# Editing an antibody against TusB

The surface this antibody Fv covers on TusB, a sulfurtransferase complex subunit from Bowmanella, combines short strands, exposed loops and the sides of helices. Every structure here is computed, and every verdict on binding is a prediction drawn from a modeled interface.

Target: MILHLLRASPFSDQSLCQCLGRVTEQDGIVLMQDAVYALRGQEQAWYNPMTSVSSLYALKEDIEARGISAPEQVHVIGYPELVTLTLKFDNVISW

Starting design: VH: QVQLVQSGAEVKKPGASVKVSCETSGYTITFHDLSWVRQAPGHGLEWMGWIFAIIDRTNYAQKLQGRVTMTTDTSTSTAYMELRSLRSDDTAVYYCARNKNTYTTFTYWGQGTLVTVSS VL: DIQMTQSPSSVSASVGDRVTITCRASQGVNNWLAWFQHKPGKAPKLLIYAASSLESGVPSRFSGSGSGTDFTLTISSLQPEDFATYYCQQYQSSPLTFGQGTRLEIK

A model of the two together, with the target as the first chain:
């Protein structure tokens, strides 16, 4: 089980698309910094693949700083919860 | 393959408590939300809440806040829903249910547990 | 809370008929809308998710459409096993809410 950390906006960077090509059903994705703009990508080709991930998270501080609303199925987490996730998954990959 | 197997039917008196179990298999219980949904006779489906054990988070329907507790036991891969201070209108079939991913909703369901509250 | 209102509350139909059930949300739910089939003594069964996506193993005679607040479930050619109660359910936000149900009966 791998936790994938994304920081770059999928509108200007390929990291999310590359991550989605490697993610498995047991993996999780954390949207951080500009990657939280993925939550506004409802009409983008990568959106449905992203929302098909079984464990999708977004950092609270990053969505609030950018005025983004997270839908219920995305778990909004703080830094303490991020630390918990990194300890519970087998591996962590930053993109 | 994901399976959810619930405990058997229960008959309770008003004011008592009930604890329904949901034994899970085919996945790691802490890594997914698990919801509880009930249906009273003659009524529609009602979402009661969910538990997401990996980050110690629960979310209960406001109507049930203070009367419901949802827990997991990872050593037995079992979730529990306890409803306290039972009333006659708590008579219902209680289901545990889980989404497949964030894009879906309740893909996997337990078989249901009838709880009857009568004097 | 987002209220989900289904129409009609019941429908009487024959095998082979085309049946349409509608669902209206009191607030926008984007495409986070599902349809369930529920038969007495069984757990609900997911038919449609994300407004229009067919769940694996569900017959293609079932289809969903709509976005925002107005949604439709269509059964193109009714089969004997389709007589059940149907529920829409929003999963945009907590509390997760179901419509009141539409009972589909044999004519």
């Amino acid at each position: 089980m791998i936790l994938h950390l994304l920081r770059a906006s999928p509108f200007s960077d390929q990291s999310l698309c590359q991550c989605l090509g490697r993610v498995t059903e047991q993996d999780g994705i954390v949207l951080m910094q500009d990657a939280v703009y993925a939550l506004r990508g409802q009409e983008q080709a990568w959106y449905n693949p992203m929302t098909s991930v079984s464990s999708l998270y977004a950092l609270k501080e990053d969505i609030e700083a950018r005025g983004i609303s997270a839908p219920e199925q995305v778990h909004v987490i703080g830094y303490p919860e991020l630390v918990t996730l990194t300890l519970k998954f087998d591996n962590v990959i930053s993109w | 393959q994901v399976q959810l197997v619930q405990s058997g039917a229960e008959v309770k008196k008003p004011g008592a408590s009930v604890k329904v179990s949901c034994e899970t298999s085919g996945y790691t219980i802490t890594f997914h939300d698990l919801s509880w949904v009930r249906q009273a006779p003659g009524h529609g489906l009602e979402w009661m809440g969910w538990i997401f054990a990996i980050i110690d988070r629960t979310n209960y329907a406001q109507k049930l806040q203070g009367r419901v507790t949802m827990t997991t036991d990872t050593s037995t891969s079992t979730a529990y829903m306890e409803l306290r201070s039972l009333r006659s209108d708590d008579t219902a079939v209680y289901y545990c249910a889980r989404n497949k991913n964030t894009y879906t909703t309740f893909t996997y369901w337990g078989q249901g547990t009838l709880v009857t509250v009568s004097s | 809370d987002i209220q989900m209102t289904q129409s009609p509350s019941s429908v009487s139909a024959s095998v082979g008929d085309r049946v349409t059930i509608t669902c209206r949300a009191s607030q926008g739910v984007n495409n986070w809308l599902a349809w369930f089939q529920h038969k007495p003594g069984k757990a609900p069964k997911l038919l449609i998710y994300a407004a229009s996506s067919l769940e694996s193993g569900v017959p293609s005679r079932f289809s969903g459409s709509g976005s925002g607040t107005d949604f439709t479930l269509t059964i193109s050619s009714l089969q004997p096993e389709d007589f059940a109660t149907y529920y829409c359910q929003q999963y945009q936000s907590s509390p997760l809410t179901f419509g009141q149900g539409t009972r589909l009966e044999i004519k």

Numbering is sequential along each chain, not by an antibody scheme. Binder residues carry VH or VL, and unprefixed residues belong to the target. Each mutant is built on the working design, the best so far, and compared with it.

## VH F52D/I54L/Y103R

In CDR-H2, VH F52 rests on Y57 and H75, and VH I54 on L85 and K88. In CDR-H3, VH Y103 touches N48 and T51. Predicted binding goes up, and this becomes the working design.

VH D52 hydrogen-bonds to Y57, VH L54 also reaches F89, and VH R103 preserves the tyrosine's contacts. Aspartate plausibly suits the polar groups of Y57 and H75, but the three edits share the credit.

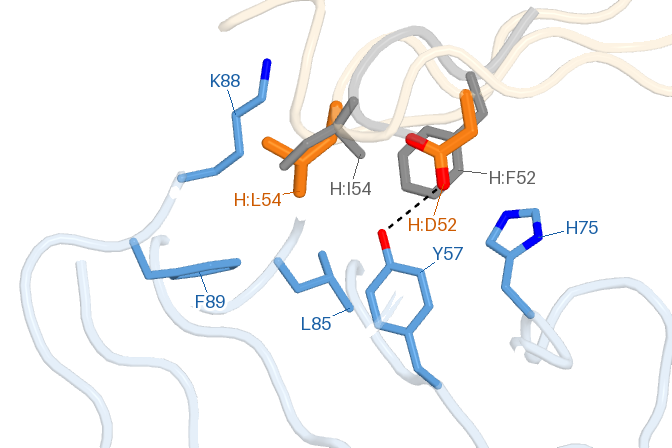
VH I54L and F52D near Y57, H75, L85, K88 and F89, with old side chains gray, new ones orange and target residues blue. These views use one predicted model apiece and draw its polar contacts as dashes; the discussion ignores those that don't recur across predictions.

## VH F31L, VL S53N

VH F31, in CDR-H1, now lies against M1 and Q26, while VL S53 has no lasting target contact. According to the prediction, this mutant binds about as well as the working design, which stays.

VH L31 keeps Q26 and adds a backbone hydrogen bond to S55, and VL N53 remains uninvolved. A smaller hydrophobic residue seems adequate at VH 31.

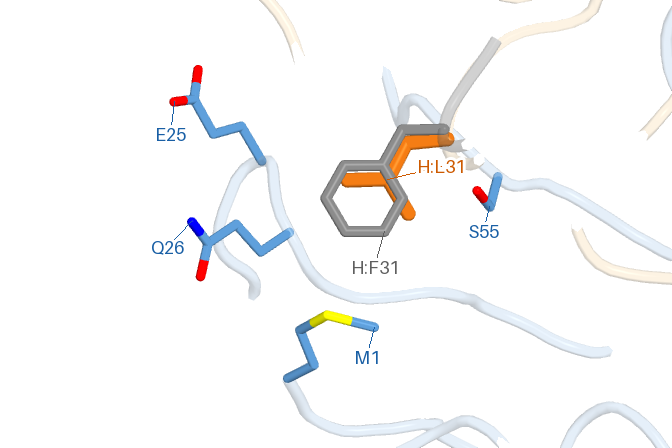
VH F31L with M1, E25, Q26 and S55.

## VL S93L/L96G

In CDR-L3, VL S93 grazes E72 and VL L96 presses against it. The model says these edits greatly weaken the interface, so they are dropped.

No reliable pose emerges. Glycine may remove support for E72 and loosen the loop, though the added leucine could also be responsible.

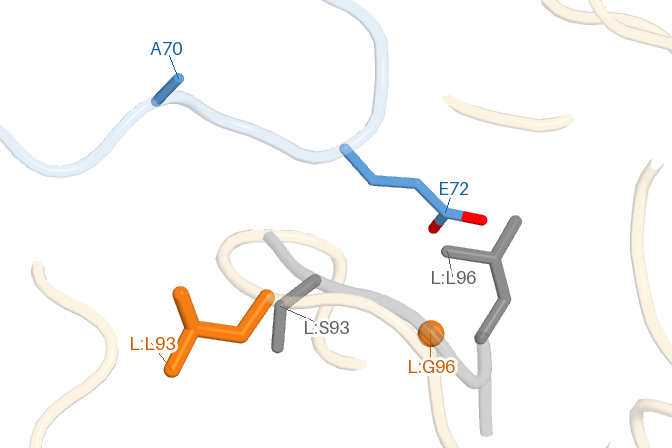
VL L96G and S93L with A70 and E72.

## VH F31G/R103Y

VH F31 touches M1 and Q26, while VH R103 hydrogen-bonds to N48 and the T51 backbone. With both replaced, the binder is predicted to hold far more loosely, and neither edit is kept.

The pose is too uncertain to read. Since the starting design accommodates tyrosine at VH 103, suspicion falls on losing the side chain at VH 31.

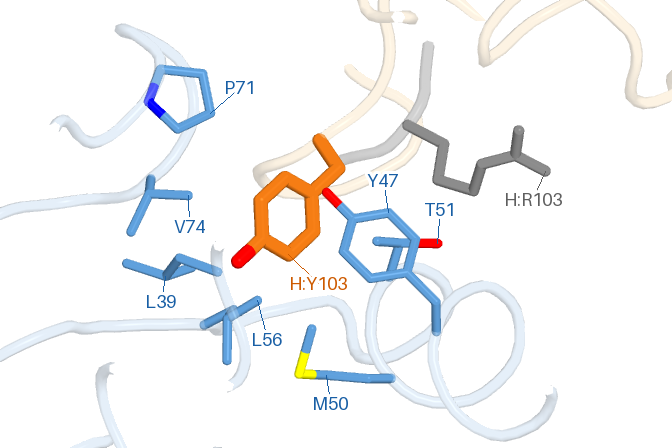
VH R103Y with L39, Y47, M50, T51, L56, P71 and V74.

## VH F31L/T105S, VL S53N

This repeats an earlier pair and adds an edit at VH T105, which only brushes Q73. Were the binder to take on all three, the expected result would be little change in binding. The working design stands.

VH L31 now leans on M1, and VH S105 still brushes Q73. Threonine's methyl group appears dispensable here.

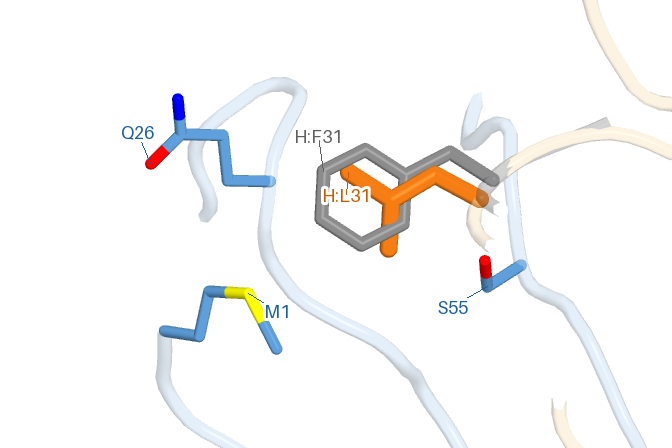
VH F31L with M1, Q26 and S55.

## VH D52S, VL W32N

VH D52 hydrogen-bonds to Y57, and VL W32, in CDR-L1, covers Y47 and P71. As for this pair, the binder ends up binding far worse in the model, and both edits are discarded.

VH S52 makes no stable contact, and VL N32 just skims P71 and Q73. Both side chains are probably too small to do their predecessors' jobs.

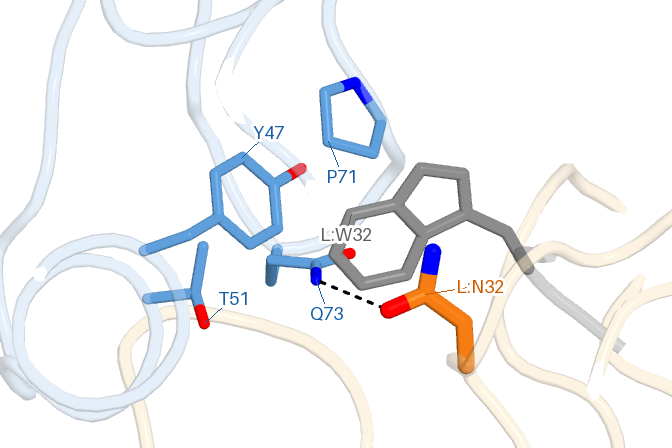
VL W32N with Y47, T51, P71 and Q73.

## VH T102N, VL W32F

VH T102 hydrogen-bonds to the backbone of T51 and V53 and touches Q73, while VL W32 covers Y47 and P71. Predicted binding falls steeply, so the working design is unchanged.

VH N102 bonds instead to the backbone of V53, S54 and Q73. VL F32 shifts to Q73, and VL Y91 and VL Q92 lose bonds to the target backbone. The new hydrogen bonds apparently cannot repay the disturbed fit.

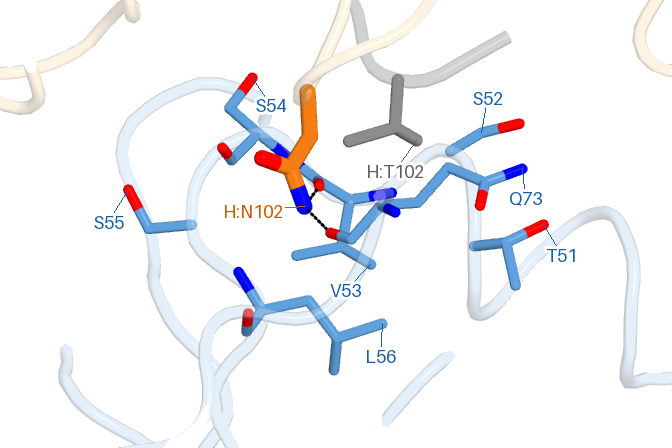
VH T102N with T51 through L56 and Q73, the old binder laid onto the new pose.

## VH F31Y/N99D

VH F31 sits on M1 and Q26, and VH N99 lightly touches Q73. The prediction has this mutant binding much worse than the working design, and it is set aside.

There is no dependable pose to explain why. An extra hydroxyl at VH 31 or a negative charge near the loop carrying E72 could each be costly.

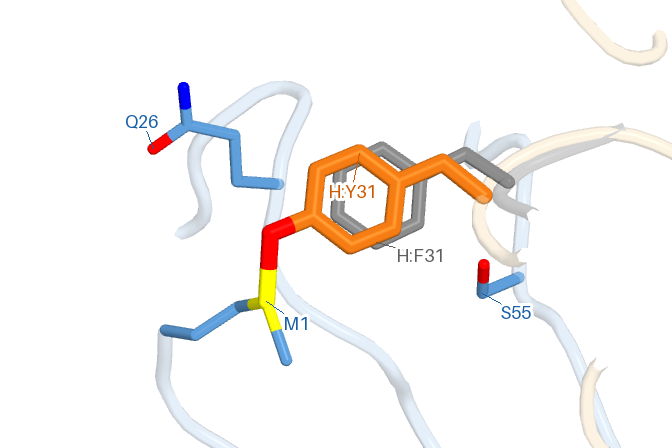
VH F31Y with M1, Q26 and S55.

## VH I55Y/T102S

VH I55 lies along the helix at E81, T84 and L85, and VH T102 bonds to the backbone of T51 and V53. The model says the pair sharply weakens the interface, so it is not kept.

VH Y55 gains I77 and a bond to the E81 backbone but leaves L85. VH S102 loses V53, while VH D33 and VH W50 let go of H75. A bulkier residue on the helix, a smaller one in CDR-H3, or both may unsettle the fit between them.

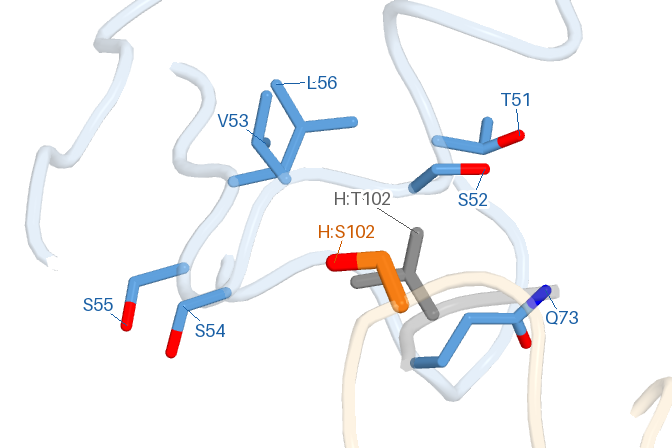
VH T102S with T51 through L56 and Q73.

## VH F31L, VL L33F

VH F31 contacts M1 and Q26, whereas VL L33 has no regular contact with the target. Once these edits are adopted, the binder is predicted to hold more tightly. This is the new working design.

VH L31 touches Q26 and bonds to S55 through its backbone, VH D52 bonds to H75, and VH R57 regains a salt bridge with E81. These contacts also appear in the neutral mutants, so they do not explain the gain. VL F33 stays off the target but might act indirectly, perhaps by positioning VL W32.

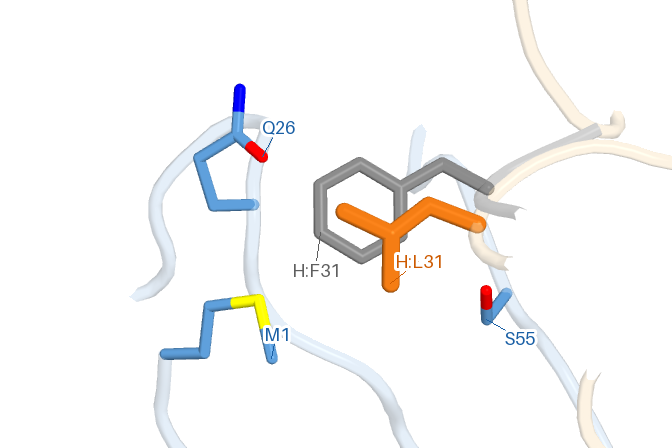
VH F31L with M1, Q26 and S55.

## VH L54I/T105S

VH L54 touches L85, K88 and F89, with a backbone bond to K88, and VH T105 grazes Q73. Taking on these edits brings an expected improvement in binding, and both are carried forward.

The restored VH I54 touches only L85 and K88, VH S105 remains marginal, and VH N99 settles against Q73. Subtle repacking may be responsible, but the contacts offer no clear explanation.

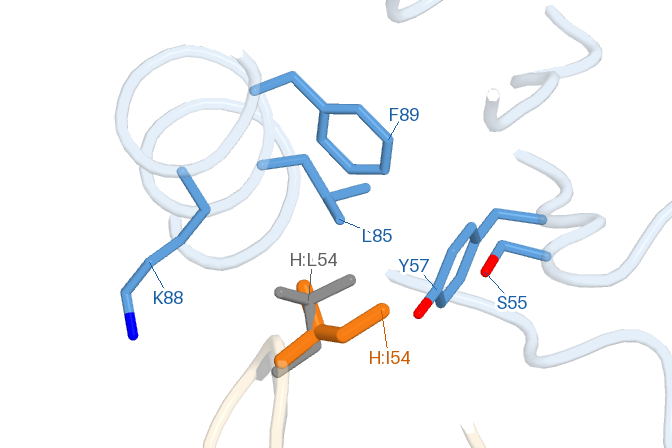
VH L54I with S55, Y57, L85, K88 and F89.

## VH N59E/N101I

VH N59 hydrogen-bonds to E72, and VH N101 rests on S52. With this pair, the binder ends up binding worse in the model, and the working design stays.

VH I101 adds contact with V53, but VH E59 puts a negative charge beside E72. Trading a hydrogen bond for repulsion is the likelier cause.

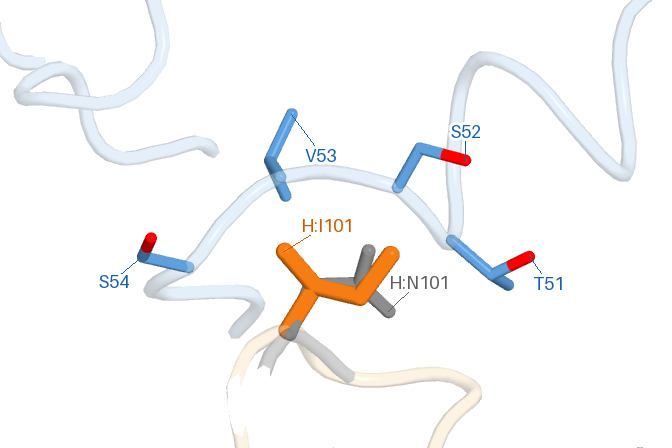
VH N101I with T51, S52, V53 and S54.

## VH W50Y/R103S

VH W50 bonds to E72 and lies against E72 and H75, while VH R103 engages N48 and T51. Predicted binding moves down, so neither edit is retained.

VH Y50 keeps its partners and adds a bond to H75, as VH D52 loses its own. VH S103 holds T51 but not N48, suggesting that this position needs a longer side chain.

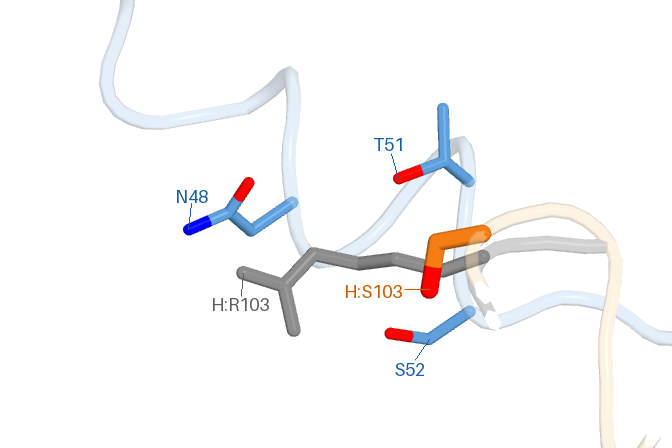
VH R103S with N48, T51 and S52.

## VH R57K/N59I, VL S94L

VH R57 bonds to the V76 backbone and forms a salt bridge with E81. VH N59 bonds to E72, which VL S94 brushes. According to the prediction, this mutant binds far worse, and it is dropped.

VH K57 hardly reaches V76, and VH I59 disengages. VL L94 presses on E72, which loses its bond from VH W50 and its contact with VL L96. Hydrophobic neighbors probably leave this carboxylate short of hydrogen-bond donors.

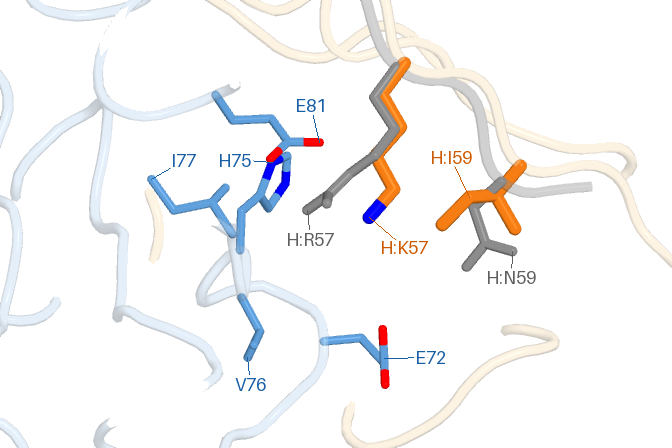
VH R57K and N59I with E72, H75, V76, I77 and E81.

## VH R57K/N99S, VL Y91R

VH R57 links V76 and E81, while VH N99 and VL Y91 both touch Q73. The model says these edits weaken the interface, so the working design remains.

VH K57 bonds to V76 but again misses E81, suggesting that arginine's broader head group is needed to span both. VH S99 loses contact. VL R91 makes backbone bonds to E72 and Q73, but VH T102 and VH T104 lose theirs to Q73.

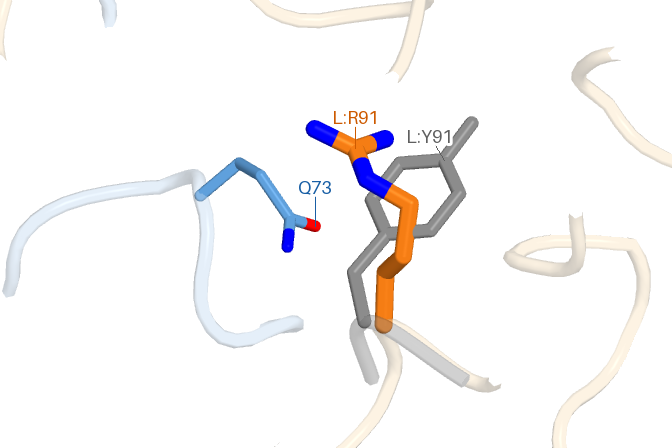
VL Y91R with Q73.

## What TusB wants from a binder

The best design carries VH F31L/F52D/Y103R/T105S and VL L33F, and is predicted to bind far better than the start, in a confidently modeled pose.

Final design: VH: QVQLVQSGAEVKKPGASVKVSCETSGYTITLHDLSWVRQAPGHGLEWMGWIDAIIDRTNYAQKLQGRVTMTTDTSTSTAYMELRSLRSDDTAVYYCARNKNTRTSFTYWGQGTLVTVSS VL: DIQMTQSPSSVSASVGDRVTITCRASQGVNNWFAWFQHKPGKAPKLLIYAASSLESGVPSRFSGSGSGTDFTLTISSLQPEDFATYYCQQYQSSPLTFGQGTRLEIK

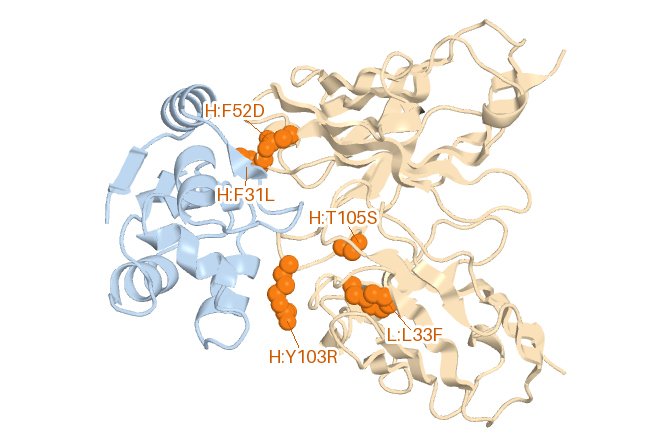
The final complex, with TusB pale blue, the binder pale orange and side chains that differ from the start as orange spheres.

Because the edits come in groups, single-position preferences are inferences. Around E72, the predictions favor hydrogen-bond donors at VH W50 and VH N59, with VL L96 packed alongside. They favor aspartates at VH 33 and VH 52 facing H75, the latter also reaching Y57, and arginine at VH 57 bridging V76 and E81.

Aliphatic side chains at VH 54 and VH 55 suit the helix around L85, and leucine or phenylalanine serves at VH 31. CDR-H3 fares best with threonine at VH 102 gripping the target backbone and a long, hydrogen-bonding residue at VH 103 reaching N48. The light chain contributes tryptophan at VL 32 over P71, with phenylalanine next door at VL 33.

The predictions discourage negative charge or lost donors beside E72, lysine at VH 57, and shrinking the side chains that carry the interface. Added contacts alone are no guarantee of better modeled binding.